Researcher: The surface this binder covers is a patch of helices and loops, where a histidine, a cysteine, a proline and a tyrosine lie among charged and polar side chains. It belongs to a GST N-terminal domain-containing protein from Colwelliaceae.

The target is: MSKSSYALYHKVHCPYCRQVIAAMKTSNVVLELRDTEKNLAFNKELIEQGGKKQVPCLKITENGQESWLYESGDIINYLNKIA

The starting minibinder, 94 residues long, is: SDEIDEFSPEDLRYIVADSLEDFQEDGKLNKGGELVDVDAFADYLVENIESPPARAMIRALMRYHDHGDEAAFLAVRREHPELVRAYRRWVRER

Modeller: Every structure and effect here comes from computational prediction, with nothing measured in a lab.

Researcher: Binder His65, in helix 3, only grazes target Cys14, Tyr16, Gln54 and Val55. Where does the His65 to Lys mutant land relative to the starting design?

Modeller: On par in the prediction, so His65 stays. The lysine rests against target Tyr16 but sits near the like charge of target Lys11, and some packing elsewhere is lost. The gains and losses may cancel.

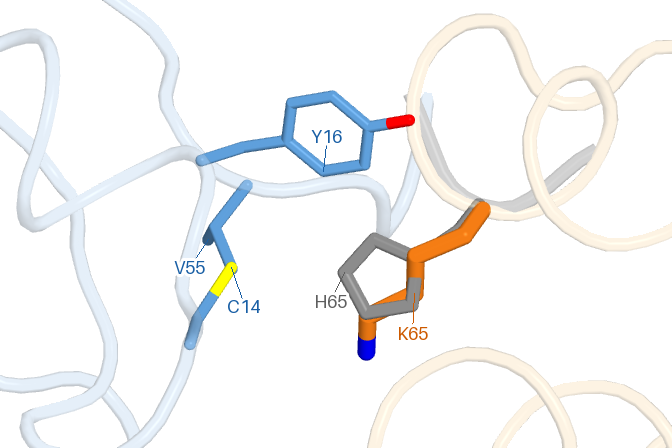
His65 to Lys beside target Cys14, Tyr16 and Val55, with the old side chain gray, the new one orange and target residues blue. These views use one predicted model apiece and draw its polar contacts as dashes; the discussion ignores those that don't recur across predictions.

Researcher: Binder Asp22, in helix 1, forms a salt bridge with target Lys53. Is Asp22 to Gln beneficial, detrimental or neutral?

Modeller: Neutral, as modelled, and it is not kept. Glutamine only brushes the target, but binder Asp26 takes up a bridge to Lys53, which probably compensates.

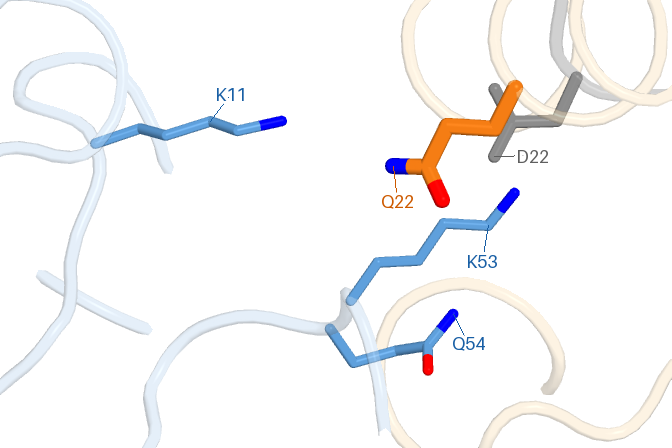
Asp22 to Gln, with target Lys11, Lys53 and Gln54.

Researcher: Binder Tyr14, in helix 1, lies against target His13, Cys14 and Pro15. Any binding benefit from Tyr14 to Asn?

Modeller: None. It is a large predicted liability, and the mutant cannot be placed reliably on the target. A short polar amide likely cannot cover the surface that the ring does.

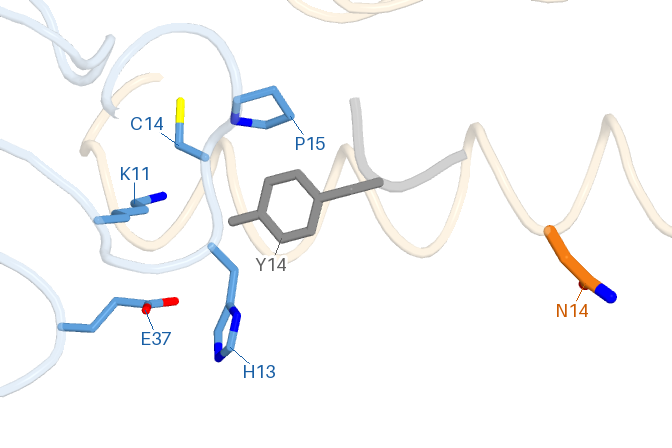
Tyr14 to Asn, laid onto the earlier design's pose, with target His13, Cys14 and Pro15.

Researcher: Is Tyr14 to Gln, replacing the same ring with a longer amide, expected to increase affinity?

Modeller: No, a large decrease is expected, again without a dependable bound arrangement. The extra reach does not help, which suggests that the broad aromatic face is what matters.

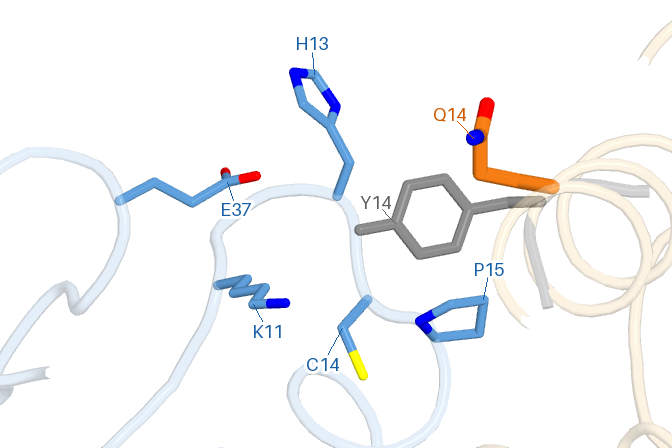
Tyr14 to Gln, overlaid on the earlier design's pose, with target His13, Cys14 and Pro15.

Researcher: Back at binder His65, with its faint contacts around target Cys14 and Tyr16, where does His65 to Phe land?

Modeller: It is predicted to be level with the starting design, which remains the best design so far. Phenylalanine packs against both residues, but binder Tyr14 and Asp66 give up some packing, so contact seems to be merely redistributed.

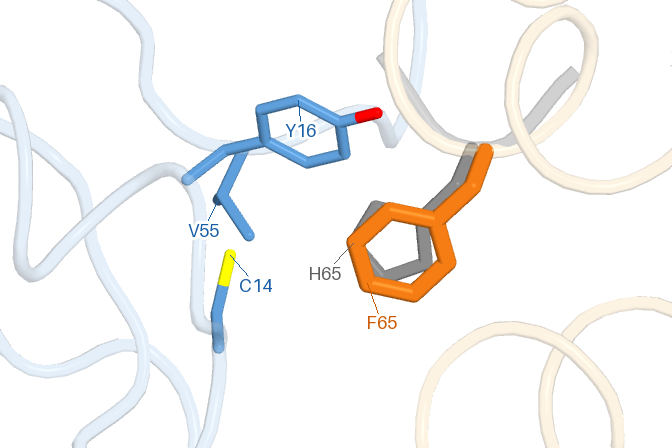
His65 to Phe, with target Cys14, Tyr16 and Val55.

Researcher: Binder Asp11, in helix 1, touches target Pro15 and forms a salt bridge with target Arg18. Which label fits Asp11 to Tyr?

Modeller: Strongly detrimental in the prediction, with no trustworthy placement of the binder. Tyrosine has no negative charge to pair with the arginine, and its bulk may crowd the proline.

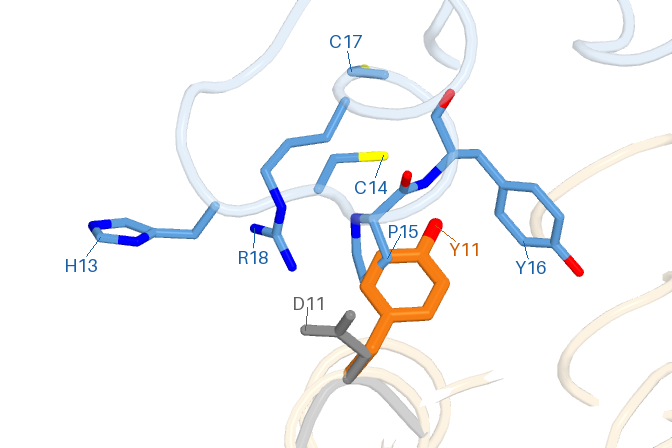
Asp11 to Tyr, laid onto the earlier design's pose, with target Pro15, Arg18 and their neighbours.

Researcher: Binder Asp66, in helix 3, nestles against target Tyr16, Glu71 and Ser72, hydrogen bonding to the serine's side chain and backbone. Any binding benefit from Asp66 to Thr?

Modeller: None. The predicted loss is large, and the bound position becomes uncertain. A carboxylate can accept hydrogen bonds from a backbone amide and a hydroxyl together, which branched, neutral threonine probably cannot manage here.

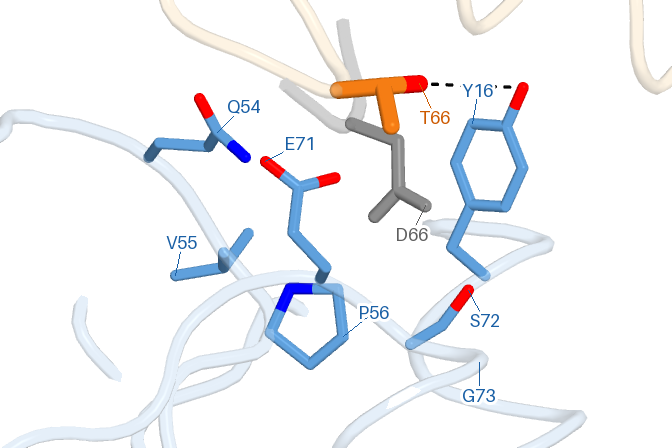
Asp66 to Thr, with target Tyr16, Glu71, Ser72 and nearby residues.

Researcher: Is Tyr14 to Trp, changing the binder ring that covers target His13, Cys14 and Pro15, expected to increase affinity?

Modeller: Yes, a large increase is expected, and this becomes the best design so far. Tryptophan keeps those contacts and also reaches target Lys11. Its larger ring likely covers the patch more fully, which fits the poor showing of both amides.

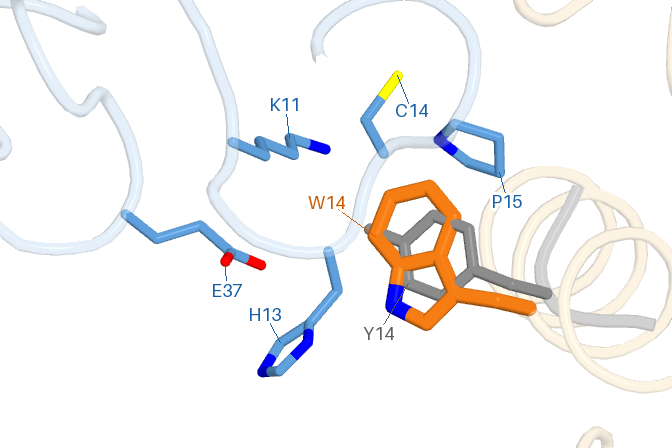
Tyr14 to Trp, with target Lys11, His13, Cys14 and Pro15.

Researcher: With Trp14 carried forward, binder Asp18 in helix 1 pairs with target Lys11 but lies near the like charge of target Glu37. Where does Asp18 to Ser land relative to the best design so far?

Modeller: About even, as computed, so Asp18 stays. Serine makes no lasting target contact. Removing an attraction and a repulsion together may leave the balance unchanged.

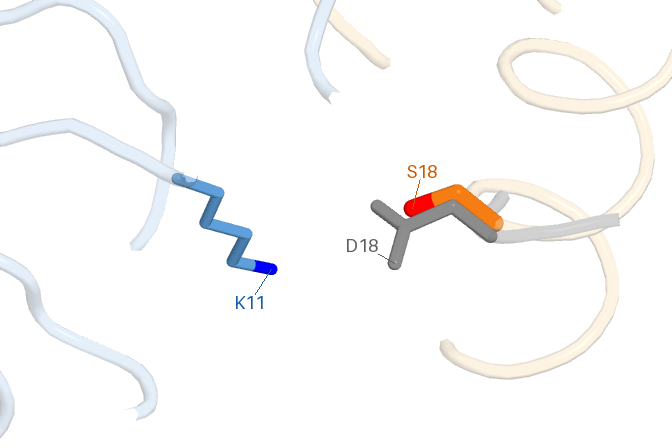
Asp18 to Ser, with target Lys11.

Researcher: For that same aspartate near target Lys11 and Glu37, is Asp18 to Tyr beneficial, detrimental or neutral?

Modeller: Detrimental, by a wide predicted margin. Tyrosine hydrogen bonds to target Lys11 and leans on it, while binder Trp14 loses its contact with that lysine. Since serine is tolerated, competition with the tryptophan is a likelier cause than the missing charge.

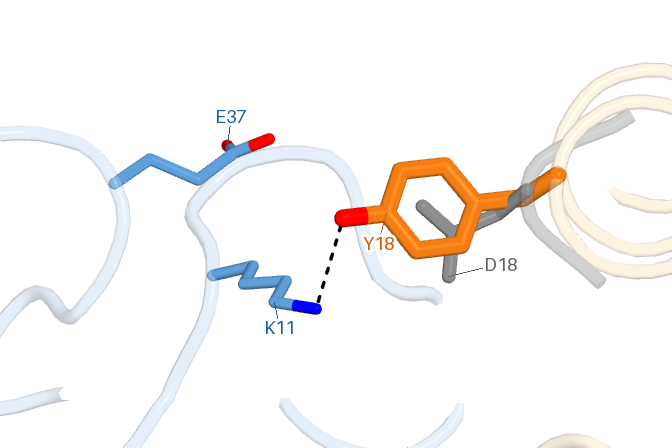
Asp18 to Tyr, with target Lys11 and Glu37.

Researcher: In the best design so far, binder His65 rests against target Cys14. Any binding benefit from His65 to Gln?

Modeller: Yes, a predicted benefit, so Gln65 joins Trp14 in the best design so far. Glutamine lies against target Tyr16 instead. Lysine and phenylalanine also reach Tyr16 without a gain, though in the starting design, so that contact alone does not explain it. A flexible, uncharged side chain may fit with less disturbance.

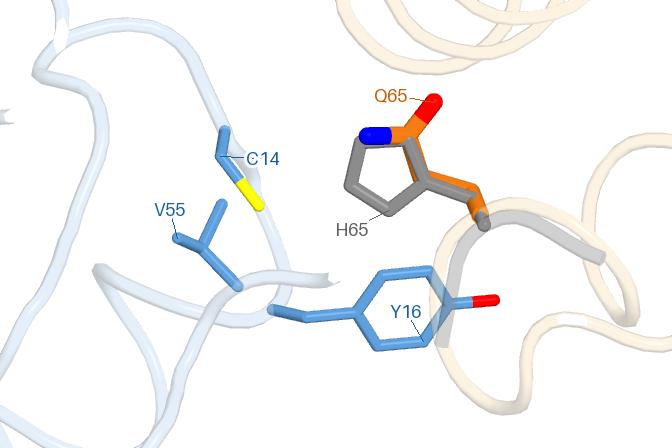
His65 to Gln, with target Cys14, Tyr16 and Val55.

Researcher: Binder Tyr64, in helix 3, hydrogen bonds through its backbone to target Gln54. Is Tyr64 to Glu expected to increase affinity?

Modeller: No, a large decrease is expected. Glutamate hardly reaches Gln54, the backbone bond is gone, and binder Asp66 loses packing against target Ser72. New contacts, including a salt bridge from binder Glu25 to target Lys53, do not compensate. The tyrosine may help position helix 3.

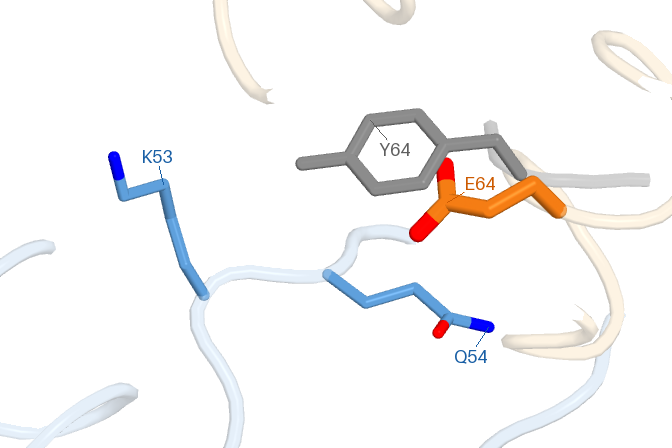
Tyr64 to Glu, with target Lys53 and Gln54.

Researcher: Binder Ile15, in helix 1, sits against target Pro15 and Tyr16. Where does Ile15 to Phe land?

Modeller: Below the best design so far, in the prediction. Phenylalanine touches the same residues, but binder Gln65 trades its packing against target Tyr16 for a hydrogen bond to the backbone of target Val55, and binder Tyr64 loses its backbone bond. The bigger side chain probably nudges helix 3.

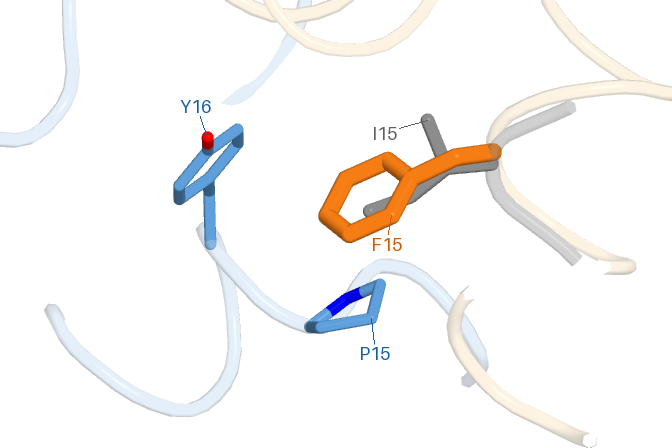
Ile15 to Phe, with target Pro15 and Tyr16.

Researcher: Binder Asp66 still bonds to target Ser72, beside target Glu71. How would you label Asp66 to Lys?

Modeller: Detrimental, as modelled. Lysine retains only the contact with target Tyr16, and the backbone bond from binder Tyr64 also goes. No salt bridge to Glu71 appears, suggesting that accepting hydrogen bonds from the serine matters more than complementing the nearby charge.

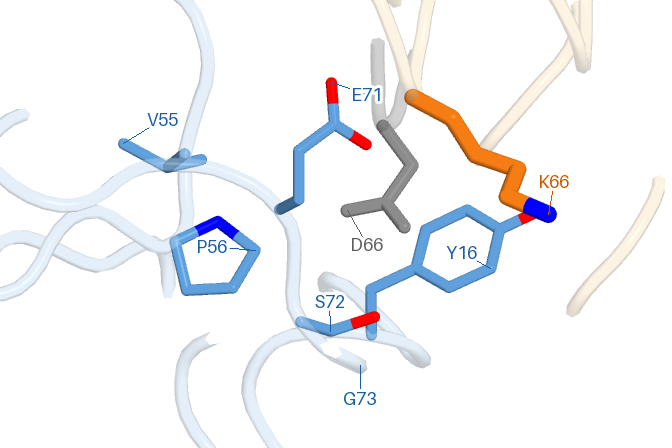
Asp66 to Lys, with target Tyr16, Glu71 and Ser72.

Researcher: Any binding benefit from Tyr64 to Gln, at the binder position whose backbone bonds to target Gln54?

Modeller: None. It is a large predicted liability. As with glutamate, that bond disappears and binder Asp66 loses packing against target Ser72, while binder Glu25 pairs with target Lys53. Charged and neutral replacements fare alike, which points to the loss of the ring.

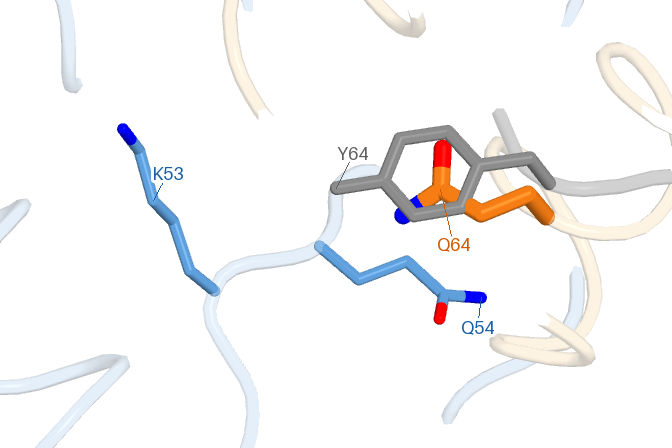
Tyr64 to Gln, with target Lys53 and Gln54.

Researcher: Binder His67, in helix 3, touches target Glu71 and hydrogen bonds to it. Is His67 to Arg expected to increase affinity?

Modeller: No change is expected, and His67 stays. Arginine still lies against Glu71 but loses that hydrogen bond, while its backbone bonds to target Lys52. This looks like an even exchange.

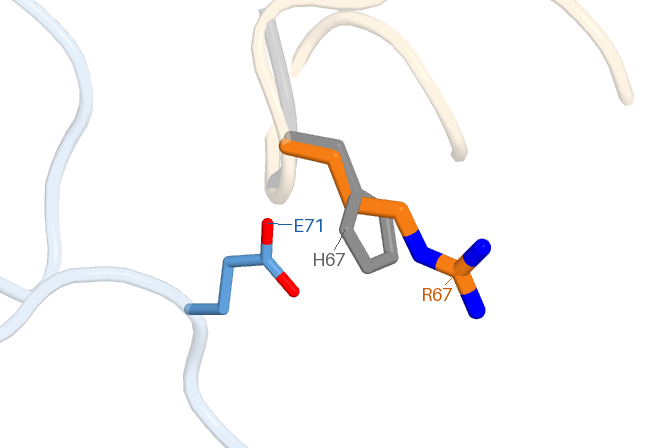
His67 to Arg, with target Glu71.

Researcher: Where does Asp66 to His land, replacing the binder carboxylate that holds both the backbone and side chain of target Ser72?

Modeller: It is predicted to fall below the best design so far. Histidine keeps contact with target Tyr16 and a bond to the serine's side chain, but none to its backbone. It seems only a partial stand-in for aspartate.

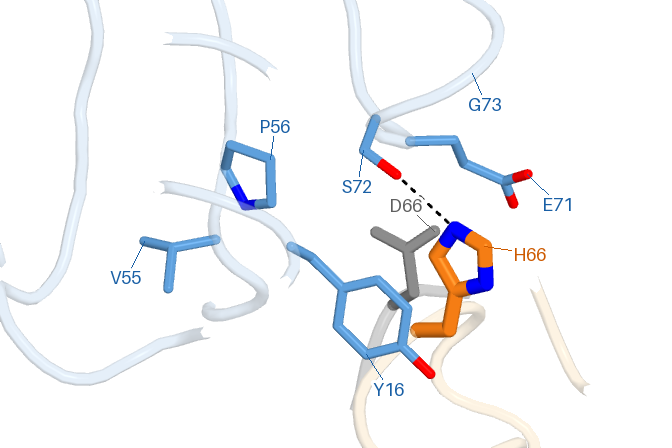
Asp66 to His, with target Tyr16, Glu71 and Ser72.

Researcher: Binder Met62, in helix 3, just skims target Tyr16. Is Met62 to Ile beneficial, detrimental or neutral?

Modeller: Strongly detrimental in the prediction. Isoleucine skims Tyr16 too, so its own contact explains little. Elsewhere, binder Ile15 comes off that tyrosine, binder Asp66 loses its bond to the backbone of target Ser72, and contacts rearrange around target Lys53 and Gln54. Branching close to the backbone may alter how the binder's helices sit.

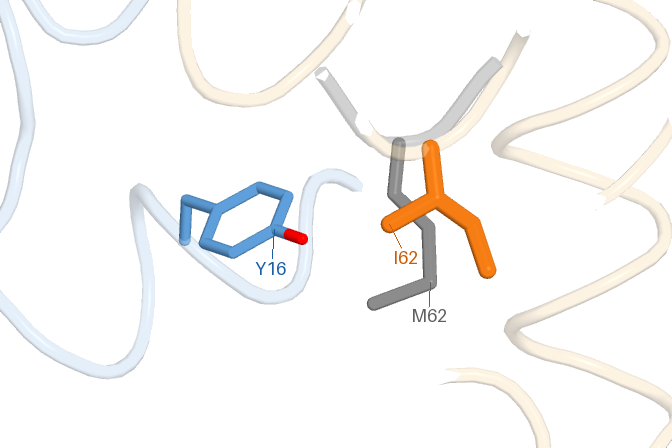
Met62 to Ile, with target Tyr16.

Researcher: Which design comes out best overall?

Modeller: The one carrying Tyr14 to Trp and His65 to Gln. It is predicted to be far better than the start, with a confidently modelled interface.

Its sequence is: SDEIDEFSPEDLRWIVADSLEDFQEDGKLNKGGELVDVDAFADYLVENIESPPARAMIRALMRYQDHGDEAAFLAVRREHPELVRAYRRWVRER

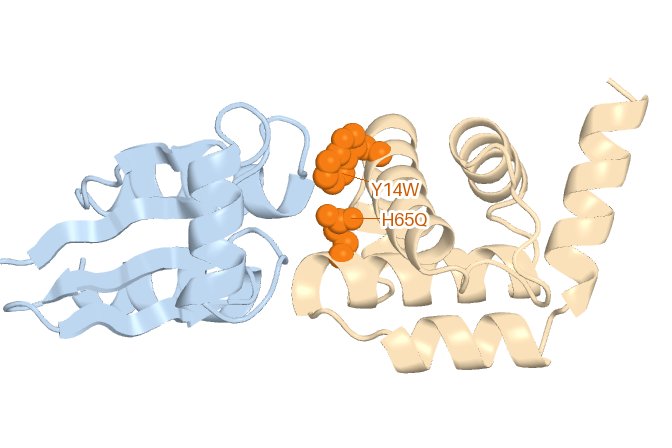
The whole final complex, with the target pale blue, the binder pale orange and the substituted side chains, Trp14 and Gln65, as orange spheres.

Researcher: What does this target want from a binder?

Modeller: On helix 1, the predictions favor a large aromatic at binder position 14, with tryptophan spanning target Lys11, His13, Cys14 and Pro15. Beside it, they favor an acidic Asp11 facing target Arg18 and a moderately sized hydrophobic Ile15 against target Pro15 and Tyr16.

On helix 3, they favor Asp66 for its hydrogen bonds to target Ser72, and a neutral, polar Gln65 against target Tyr16. Binder Met62 and Tyr64 are best retained, probably because they support the interface's shape despite little direct side-chain contact. There is more latitude at binder positions 18, 22 and 67, which tolerate serine, glutamine and arginine respectively.

The predictions argue against amides at binder position 14, aromatic bulk at 11, 15 or 18, and giving up the carboxylate at 66. A new contact offers little predicted benefit here when it costs its neighbours the contacts they already make.